# A nanobody against LptE, side chain by side chain

An arginine, flanked by an aspartate and another arginine, sits on a strand of the LPS-assembly lipoprotein LptE from a Gammaproteobacteria bacterium. It offers a binder two kinds of chemistry: a hydrocarbon stem to lean against and a charged tip that donates hydrogen bonds. Here we follow a nanobody modelled against the surface around it. Every structure is computed, and every gain, loss or neutral effect is a computational estimate rather than a measurement.

The target sequence: MKPATAVRFATLLTLLVLLQGCGFHLRGSGESAANLPADISPLHIQGLDQRDFLRTELEYIFVNSGIQVTDNASEAASLLRIHSRQSDRRVLTVNNRGKVLEYELLETLSFELTDRAGNVRVPQQSLDLTQIYTYRGRQVLGGQREETYLREDMWRRMSDQILRRISAQLR

The starting nanobody: QLQLVESGGGLVQAGGSLRLSCTASGSTYFMGWFRQGPGKEREFVAVISGSGRYPYYVDSVKGRFTISRDNAKNTLYLQMNSLKSEDTAVYYCAALGPFSDWFDYWGKGTRVTVSS

Folding the sequences together gives this model.
Amino acid sequence: MKPATAVRFATLLTLLVLLQGCGFHLRGSGESAANLPADISPLHIQGLDQRDFLRTELEYIFVNSGIQVTDNASEAASLLRIHSRQSDRRVLTVNNRGKVLEYELLETLSFELTDRAGNVRVPQQSLDLTQIYTYRGRQVLGGQREETYLREDMWRRMSDQILRRISAQLR
Amino acid sequence: QLQLVESGGGLVQAGGSLRLSCTASGSTYFMGWFRQGPGKEREFVAVISGSGRYPYYVDSVKGRFTISRDNAKNTLYLQMNSLKSEDTAVYYCAALGPFSDWFDYWGKGTRVTVSS
Repeated sequence: MKPATAVRFATLLTLLVLLQGCGFHLRGSGESAANLPADISPLHIQGLDQRDFLRTELEYIFVNSGIQVTDNASEAASLLRIHSRQSDRRVLTVNNRGKVLEYELLETLSFELTDRAGNVRVPQQSLDLTQIYTYRGRQVLGGQREETYLREDMWRRMSDQILRRISAQLR
Repeated sequence: QLQLVESGGGLVQAGGSLRLSCTASGSTYFMGWFRQGPGKEREFVAVISGSGRYPYYVDSVKGRFTISRDNAKNTLYLQMNSLKSEDTAVYYCAALGPFSDWFDYWGKGTRVTVSS
């Protein structure tokens, strides 16, 4: 093989690798975009139902970071396990007539990342988010819509934190 | 219709302890205790989440009262320690209404008298 041909082939391979990384960082976030090593792709997510909003958000954020997500564990190079997922709330204030005025919304879980052989890539760790919700003058149905909205925002923030912790620990 | 029945009230000396119970006729979400002292308005005492993991108390009872629940028995508890004469009241069990930010279900109350 001629030296000029080998240099062109190597240059083309390098460009292809760079293109894979760049195309998946179009979330409108510059310095906050995660860089994840390709060796965790495809990723299988375990411990969340298919209809779980958090599962959908995790798929979205990992795909946008250049990682393929598969529903088939046997195809996966890595396994993200979600443990102890809890959505809860507690009352912060109640008036003397028996009206709840403030809730604290709680989202907690733990997660870990392993490879196909079962080696730990990211050790199990806990994540918790809280959000105060003030229920003022709203009808019962309207309050349920606002709590749903806040929890979806919390799950988006959770997915982002999971990605960032994995990215930081895989460097 | 959800029914709430309190028990455990009585006469106790200041510094003493008393445990209130409230049995619900069905599943409940948030449950709480309220009280009404002689000549006073009803006041909030404590509330606990449906799971039993997240209690919240009015400041005057923190560290002295413990709210808990046993969901297998549909029963809410209030352990009252270091009782003071100002704790004298009728204590009401209450449950949050479905799709509501109001405690819509109330027991008839149990009387607690703290003698000095």

Numbering is sequential along each chain and follows no antibody scheme. Each mutant is made from, and compared with, the best design so far, called the parent.

## CDR3 and the target's R97–V100 stretch

At the start, the nanobody's first binding loop, CDR1, rests F30 against that arginine, target R89. Binder Y54 and Y56, in and beside CDR2, lie along the same strand, while CDR3 follows the target from R97 to V100.

The first mutant is Y29R+F103M, and predicted affinity decreases. Binder Y29 only grazes target R89, but F103 lies against target V94, G98 and V100 and shares a backbone hydrogen bond with G98. Methionine may fill that space less well, or the new arginine may repel R89. The mutant cannot be placed reliably, and either replacement could be responsible.

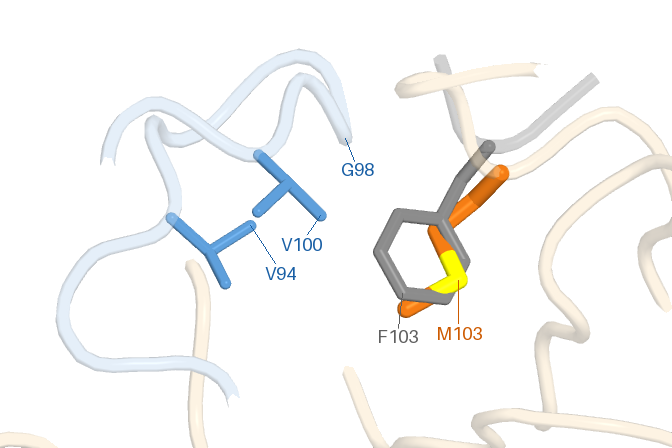
F103M beside target V94, G98 and V100, with the old side chain gray, the new one orange and target residues blue. The close-ups each come from a single predicted structure, whose polar contacts are dashed; the text counts only contacts that most of the models share.

W102D on its own decreases predicted affinity. The parent's tryptophan covers target R97, G98 and K99. Aspartate might seem a natural partner for those positive side chains, yet no convincing complex emerges. A broad ring against their stems probably offers more here than a short, strongly hydrated acid.

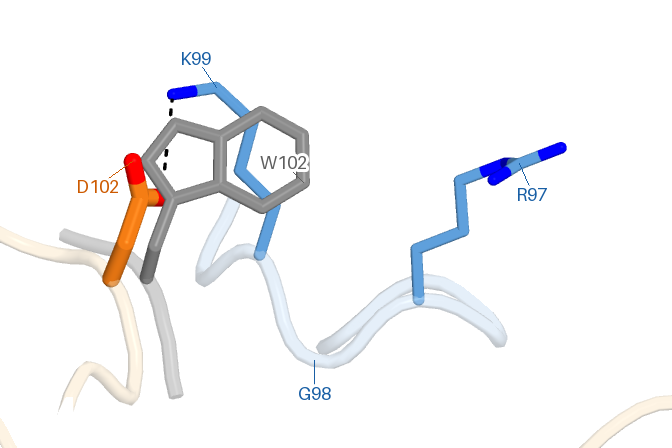
W102D next to target R97, G98 and K99.

With Y29T+F103L, predicted affinity decreases as well. Leucine keeps binder position 103 hydrophobic but lacks the flat face that meets target V94, G98 and V100, while threonine removes the ring near target R89. The new contacts are uncertain, and since both rings go together, their contributions cannot be separated.

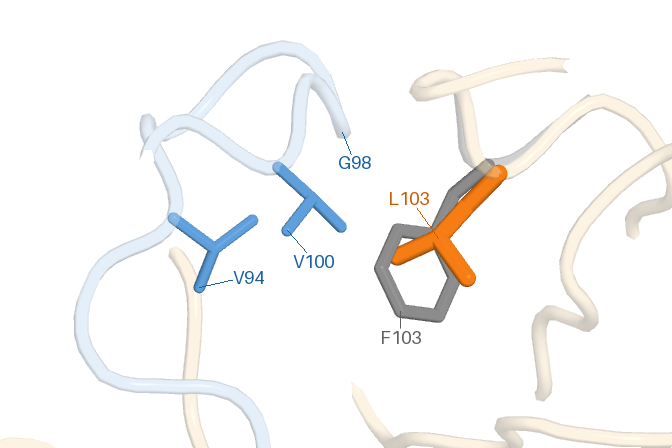
F103L with target V94, G98 and V100.

## Position 54 and the CDR3 loop

Next comes Y54N+L96W, for which predicted affinity decreases. Binder Y54 lies across target D88, R90 and L106, whereas L96 just brushes target V100 and Y103. Asparagine could leave the first patch uncovered, and tryptophan could crowd the second. Without a dependable model of the mutant complex, both remain guesses.

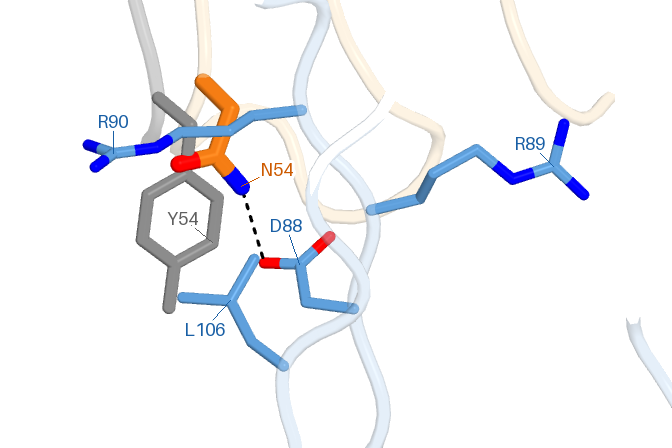
Y54N among target D88, R89, R90 and L106.

The conservative pair D101E+W102F decreases predicted affinity. Binder D101 forms a salt bridge with target K99, touches Y135 and pairs its backbone with that of V100. Glutamate moves the charge one carbon farther out, and phenylalanine offers target R97–K99 less surface than tryptophan. Either might disturb the fit, though the mutant's position is unresolved.

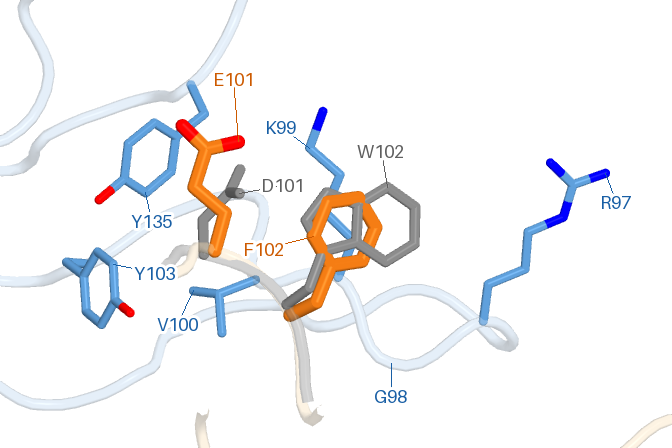
D101E+W102F near target R97, G98, K99, V100, Y103 and Y135.

Y54F leaves predicted affinity about the same. Phenylalanine meets target D88, R90 and L106 just as tyrosine does, although binder Y56 loses contact with target V91. The hydroxyl at position 54 therefore seems to add little. The starting design remains the parent.

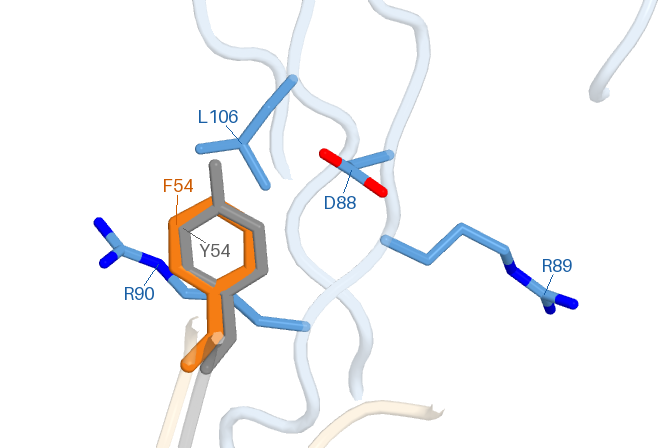
Y54F against target D88, R89, R90 and L106.

With L96N, predicted affinity increases, and this mutant becomes the parent. Leucine only skims target V100 and Y103, and asparagine makes no lasting target contact at all. Elsewhere, binder F34 trades target V94 for target N96, binder Y56 picks up V94 as F103 leaves it, and binder F30 loses target Y103. The benefit looks indirect, perhaps a change in how CDR3 settles, but the contacts do not establish a cause.

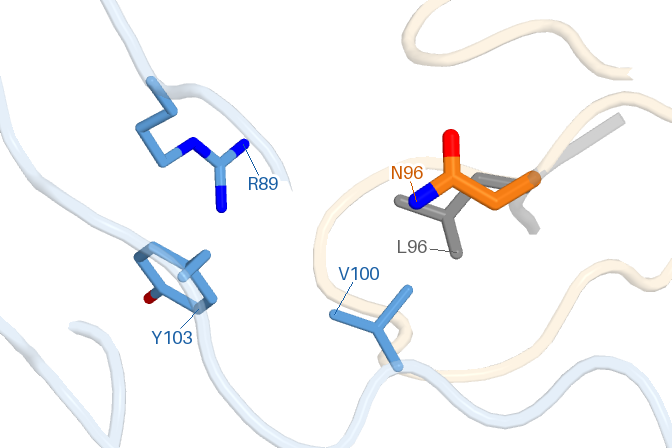
L96N near target R89, V100 and Y103.

## CDR1 and CDR3 around target R89

Predicted affinity decreases sharply for F30Y+G97D+W102D. In the parent, F30 rests on target R89, R90 and V91, G97 has no stable target partner, and W102 covers target R97–K99. No credible bound arrangement emerges. W102D was already unfavorable alone, and the added hydroxyl or the loss of a flexible glycine to another acid may compound the cost.

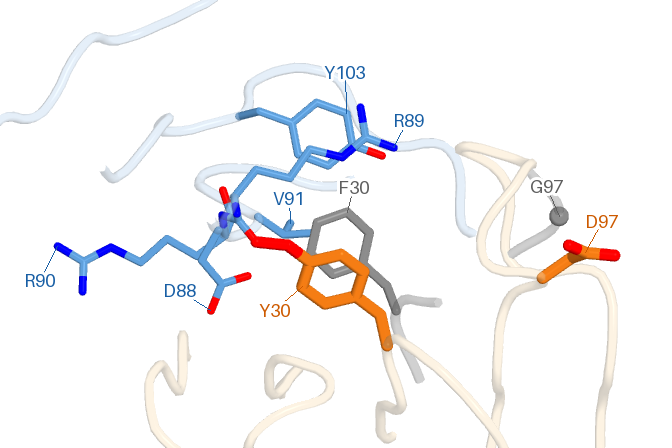
F30Y+G97D with target D88, R89, R90, V91 and Y103.

F30Y+F99T+D101W decreases predicted affinity. Besides adding a hydroxyl near target R89, it removes the binder ring that touches target V140 and Q144, and swaps the acid paired with target K99 for a bulky indole. Where the new side chains would sit is unclear, and any of them could contribute.

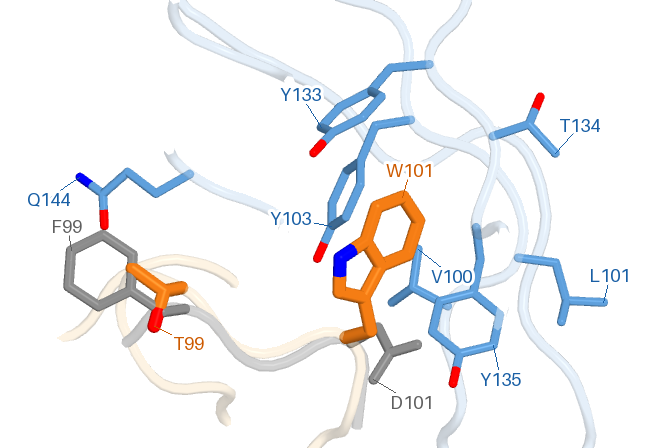
D101W+F99T near target V100, Y103, Y133, Y135 and Q144.

For F30N+D101L+W102Q, predicted affinity increases, and all three replacements carry forward. Where F30 offered a nonpolar face, binder N30 hydrogen-bonds to both the backbone and the side chain of target R89, still touching V91. Binder L101 gives up the salt bridge to target K99 but nestles among target R89, Y103, Y133, Y135 and G143, with its backbone bonded to Y103. Binder Q102 leaves target R97 and G98, contacts K99 and Y135, and hydrogen-bonds to the V100 backbone.

The effects spread. Binder S49 and G50 gain hydrogen bonds to target D88, while Y56 and F103 lose theirs to target L92 and G98, respectively. The new polar network along the strand plausibly helps offset these losses, but no single replacement can take the credit.

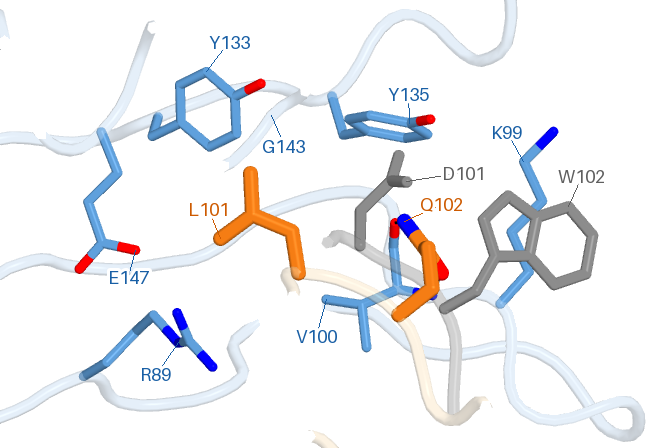
D101L+W102Q among target R89, K99, V100, Y133, Y135, G143 and E147, with the old binder laid onto the new pose.

Y29F+F103G increases predicted affinity and becomes the parent. Binder Y29 touched only target R89, whereas F29 spans S87, D88 and R89. Glycine at binder position 103 gives up the ring's contacts with target G98 and V100 and scarcely reaches Q139.

The nanobody also shifts. Its framework residue F34 moves from target N96 and G98 to V140, while binder F44 gains target G98 and binder V47 gains target L141. Removing the bulk at 103 may permit this new seating, although the two replacements are not tested separately.

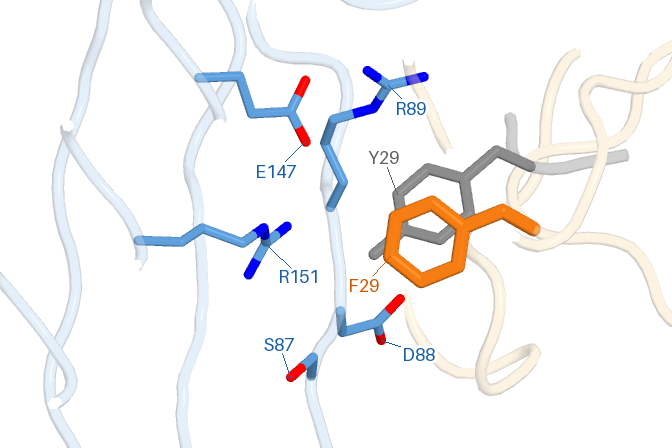
Y29F with target S87, D88, R89, E147 and R151.

## CDR3 beside the target's helix

Predicted affinity holds roughly steady with S100W+G103A, so the parent stays. Binder S100 hydrogen-bonds to target E147 and pairs backbones with G143, whereas tryptophan merely grazes target T148. Alanine, like glycine, hardly meets target Q139. Meanwhile, binder F99 gains target E147, R151 and W155, and binder Y56 loses target L92 and T93. These gains and losses may simply cancel.

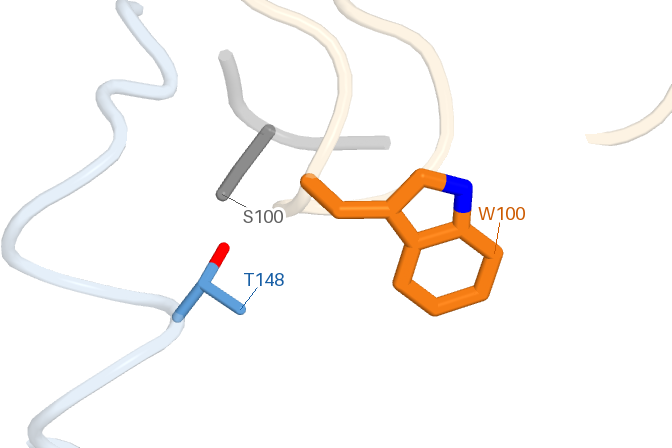
S100W beside target T148, with the old binder superimposed on the new pose.

L101Y makes little difference to predicted affinity and is not kept. Since the shift, binder L101 lies against target G143 and Q144. Tyrosine makes only glancing contact with target G143 and T148, while binder N96 picks up target G142. In this arrangement, position 101 appears not to depend on leucine's exact shape.

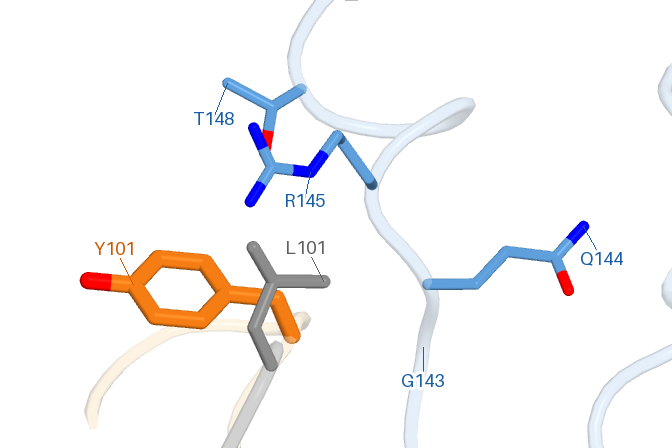
L101Y near target G143, Q144, R145 and T148.

## CDR1 and CDR2 along the target's strand

With G50K, predicted affinity is essentially unchanged, and the parent keeps its glycine. A lysine near target D88 suggests a salt bridge, but none appears. Both binder residues hydrogen-bond to D88 through their backbone, which probably explains why such different side chains fare alike.

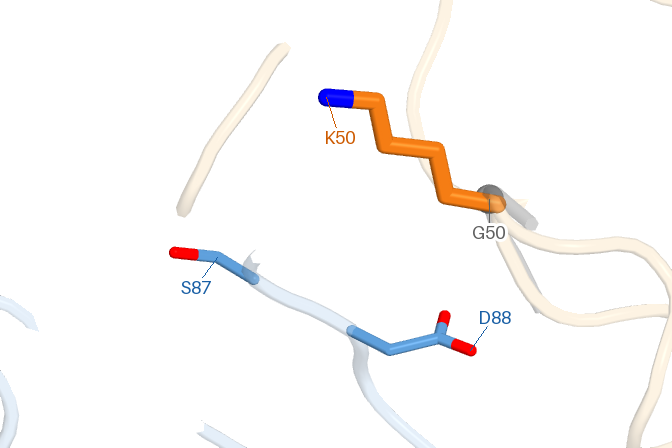
G50K next to target S87 and D88.

F29Y+N30F brings a large decrease in predicted affinity. It restores the starting CDR1, adding a hydroxyl to the ring beside target S87–R89 and removing the amide that hydrogen-bonds to R89. The mutant has no well-defined placement. The original aromatic pair apparently suits the nanobody poorly now that CDR3 has changed.

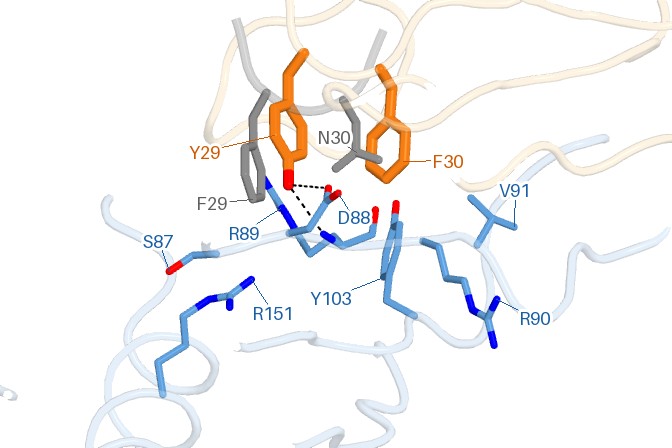
F29Y+N30F among target S87, D88, R89, R90, V91, Y103 and R151.

For F29Y+N30Y+L101D, predicted affinity again decreases steeply, and the bound geometry is uncertain. Tyrosine at binder position 30 can form hydrogen bonds, but its hydroxyl sits much farther out than the amide that engages target R89. Aspartate also puts a charge where leucine met target G143 and Q144. The similar result in the previous mutant points toward CDR1 without isolating either position.

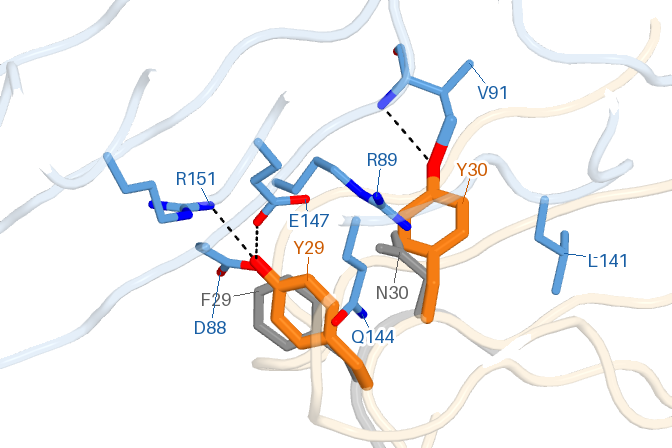
F29Y+N30Y with target D88, R89, V91, L141, Q144, E147 and R151.

S51N+G103L decreases predicted affinity. Binder N51 retains serine's hydrogen bonding to target D88 and extends it to Q86. Where glycine sat loosely by target Q139, binder L103 meets target G98 and bonds to its backbone. These look like local gains, but the nanobody moves: its F34 leaves target V140 for N96 and G98, its F29 loses target S87, and its F44 loses target G98. A larger residue at 103 may pull it back toward the earlier seating, though S51N could share the blame.

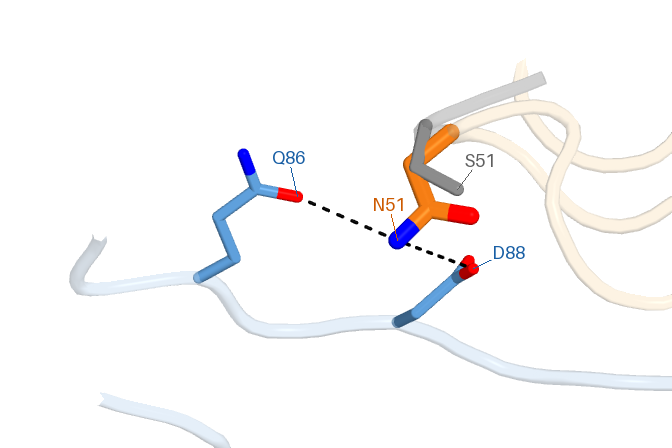
S51N beside target Q86 and D88.

## The whole interface

The best design overall is Y29F+F30N+L96N+D101L+W102Q+F103G. Its predicted affinity is far higher than that of the starting nanobody, and its interface is modelled with moderate confidence.

The final sequence: QLQLVESGGGLVQAGGSLRLSCTASGSTFNMGWFRQGPGKEREFVAVISGSGRYPYYVDSVKGRFTISRDNAKNTLYLQMNSLKSEDTAVYYCAANGPFSLQGDYWGKGTRVTVSS

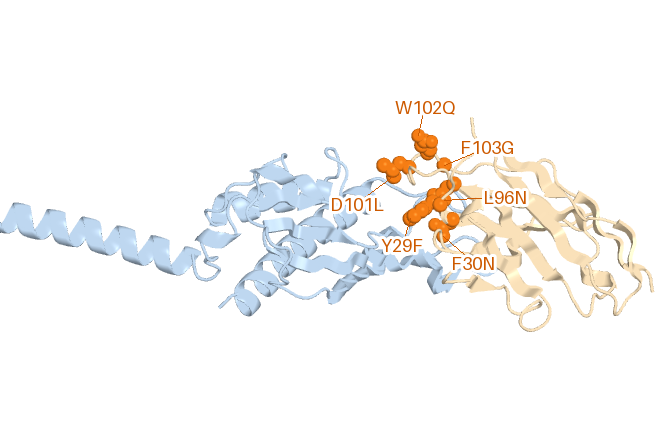
The whole final complex, with the target pale blue, the binder pale orange and side chains that differ from the start as orange spheres.

Along the target's strand, the predictions favor short polar groups flanked by aromatic rings. Binder N30 hydrogen-bonds to target R89, while S49, S51 and the G50 backbone surround target D88. Binder F29 covers target S87–R89, Y54 meets target R90 and L106, and Y56 follows target V91–V94. Phenylalanine serves about as well as tyrosine at 54, at least in the starting design.

At the target's loops, the favored design combines hydrophobic surfaces with bonds to the backbone. Binder F34 and W106 meet target V140, V47 meets target L141 and V91, and F44 meets target G98. Binder D104 hydrogen-bonds to the target backbone from V140 to G142. None of these binder residues is varied, so their importance is inferred from structure alone. Nearby, the predictions favor asparagine over leucine at binder position 96 and a tiny residue at 103, with more latitude at 100 and 101.

The choices to avoid, by these predictions, are aspartate at binder position 102, a return to tyrosine at 29 together with an aromatic ring at 30, and probably renewed bulk at 103.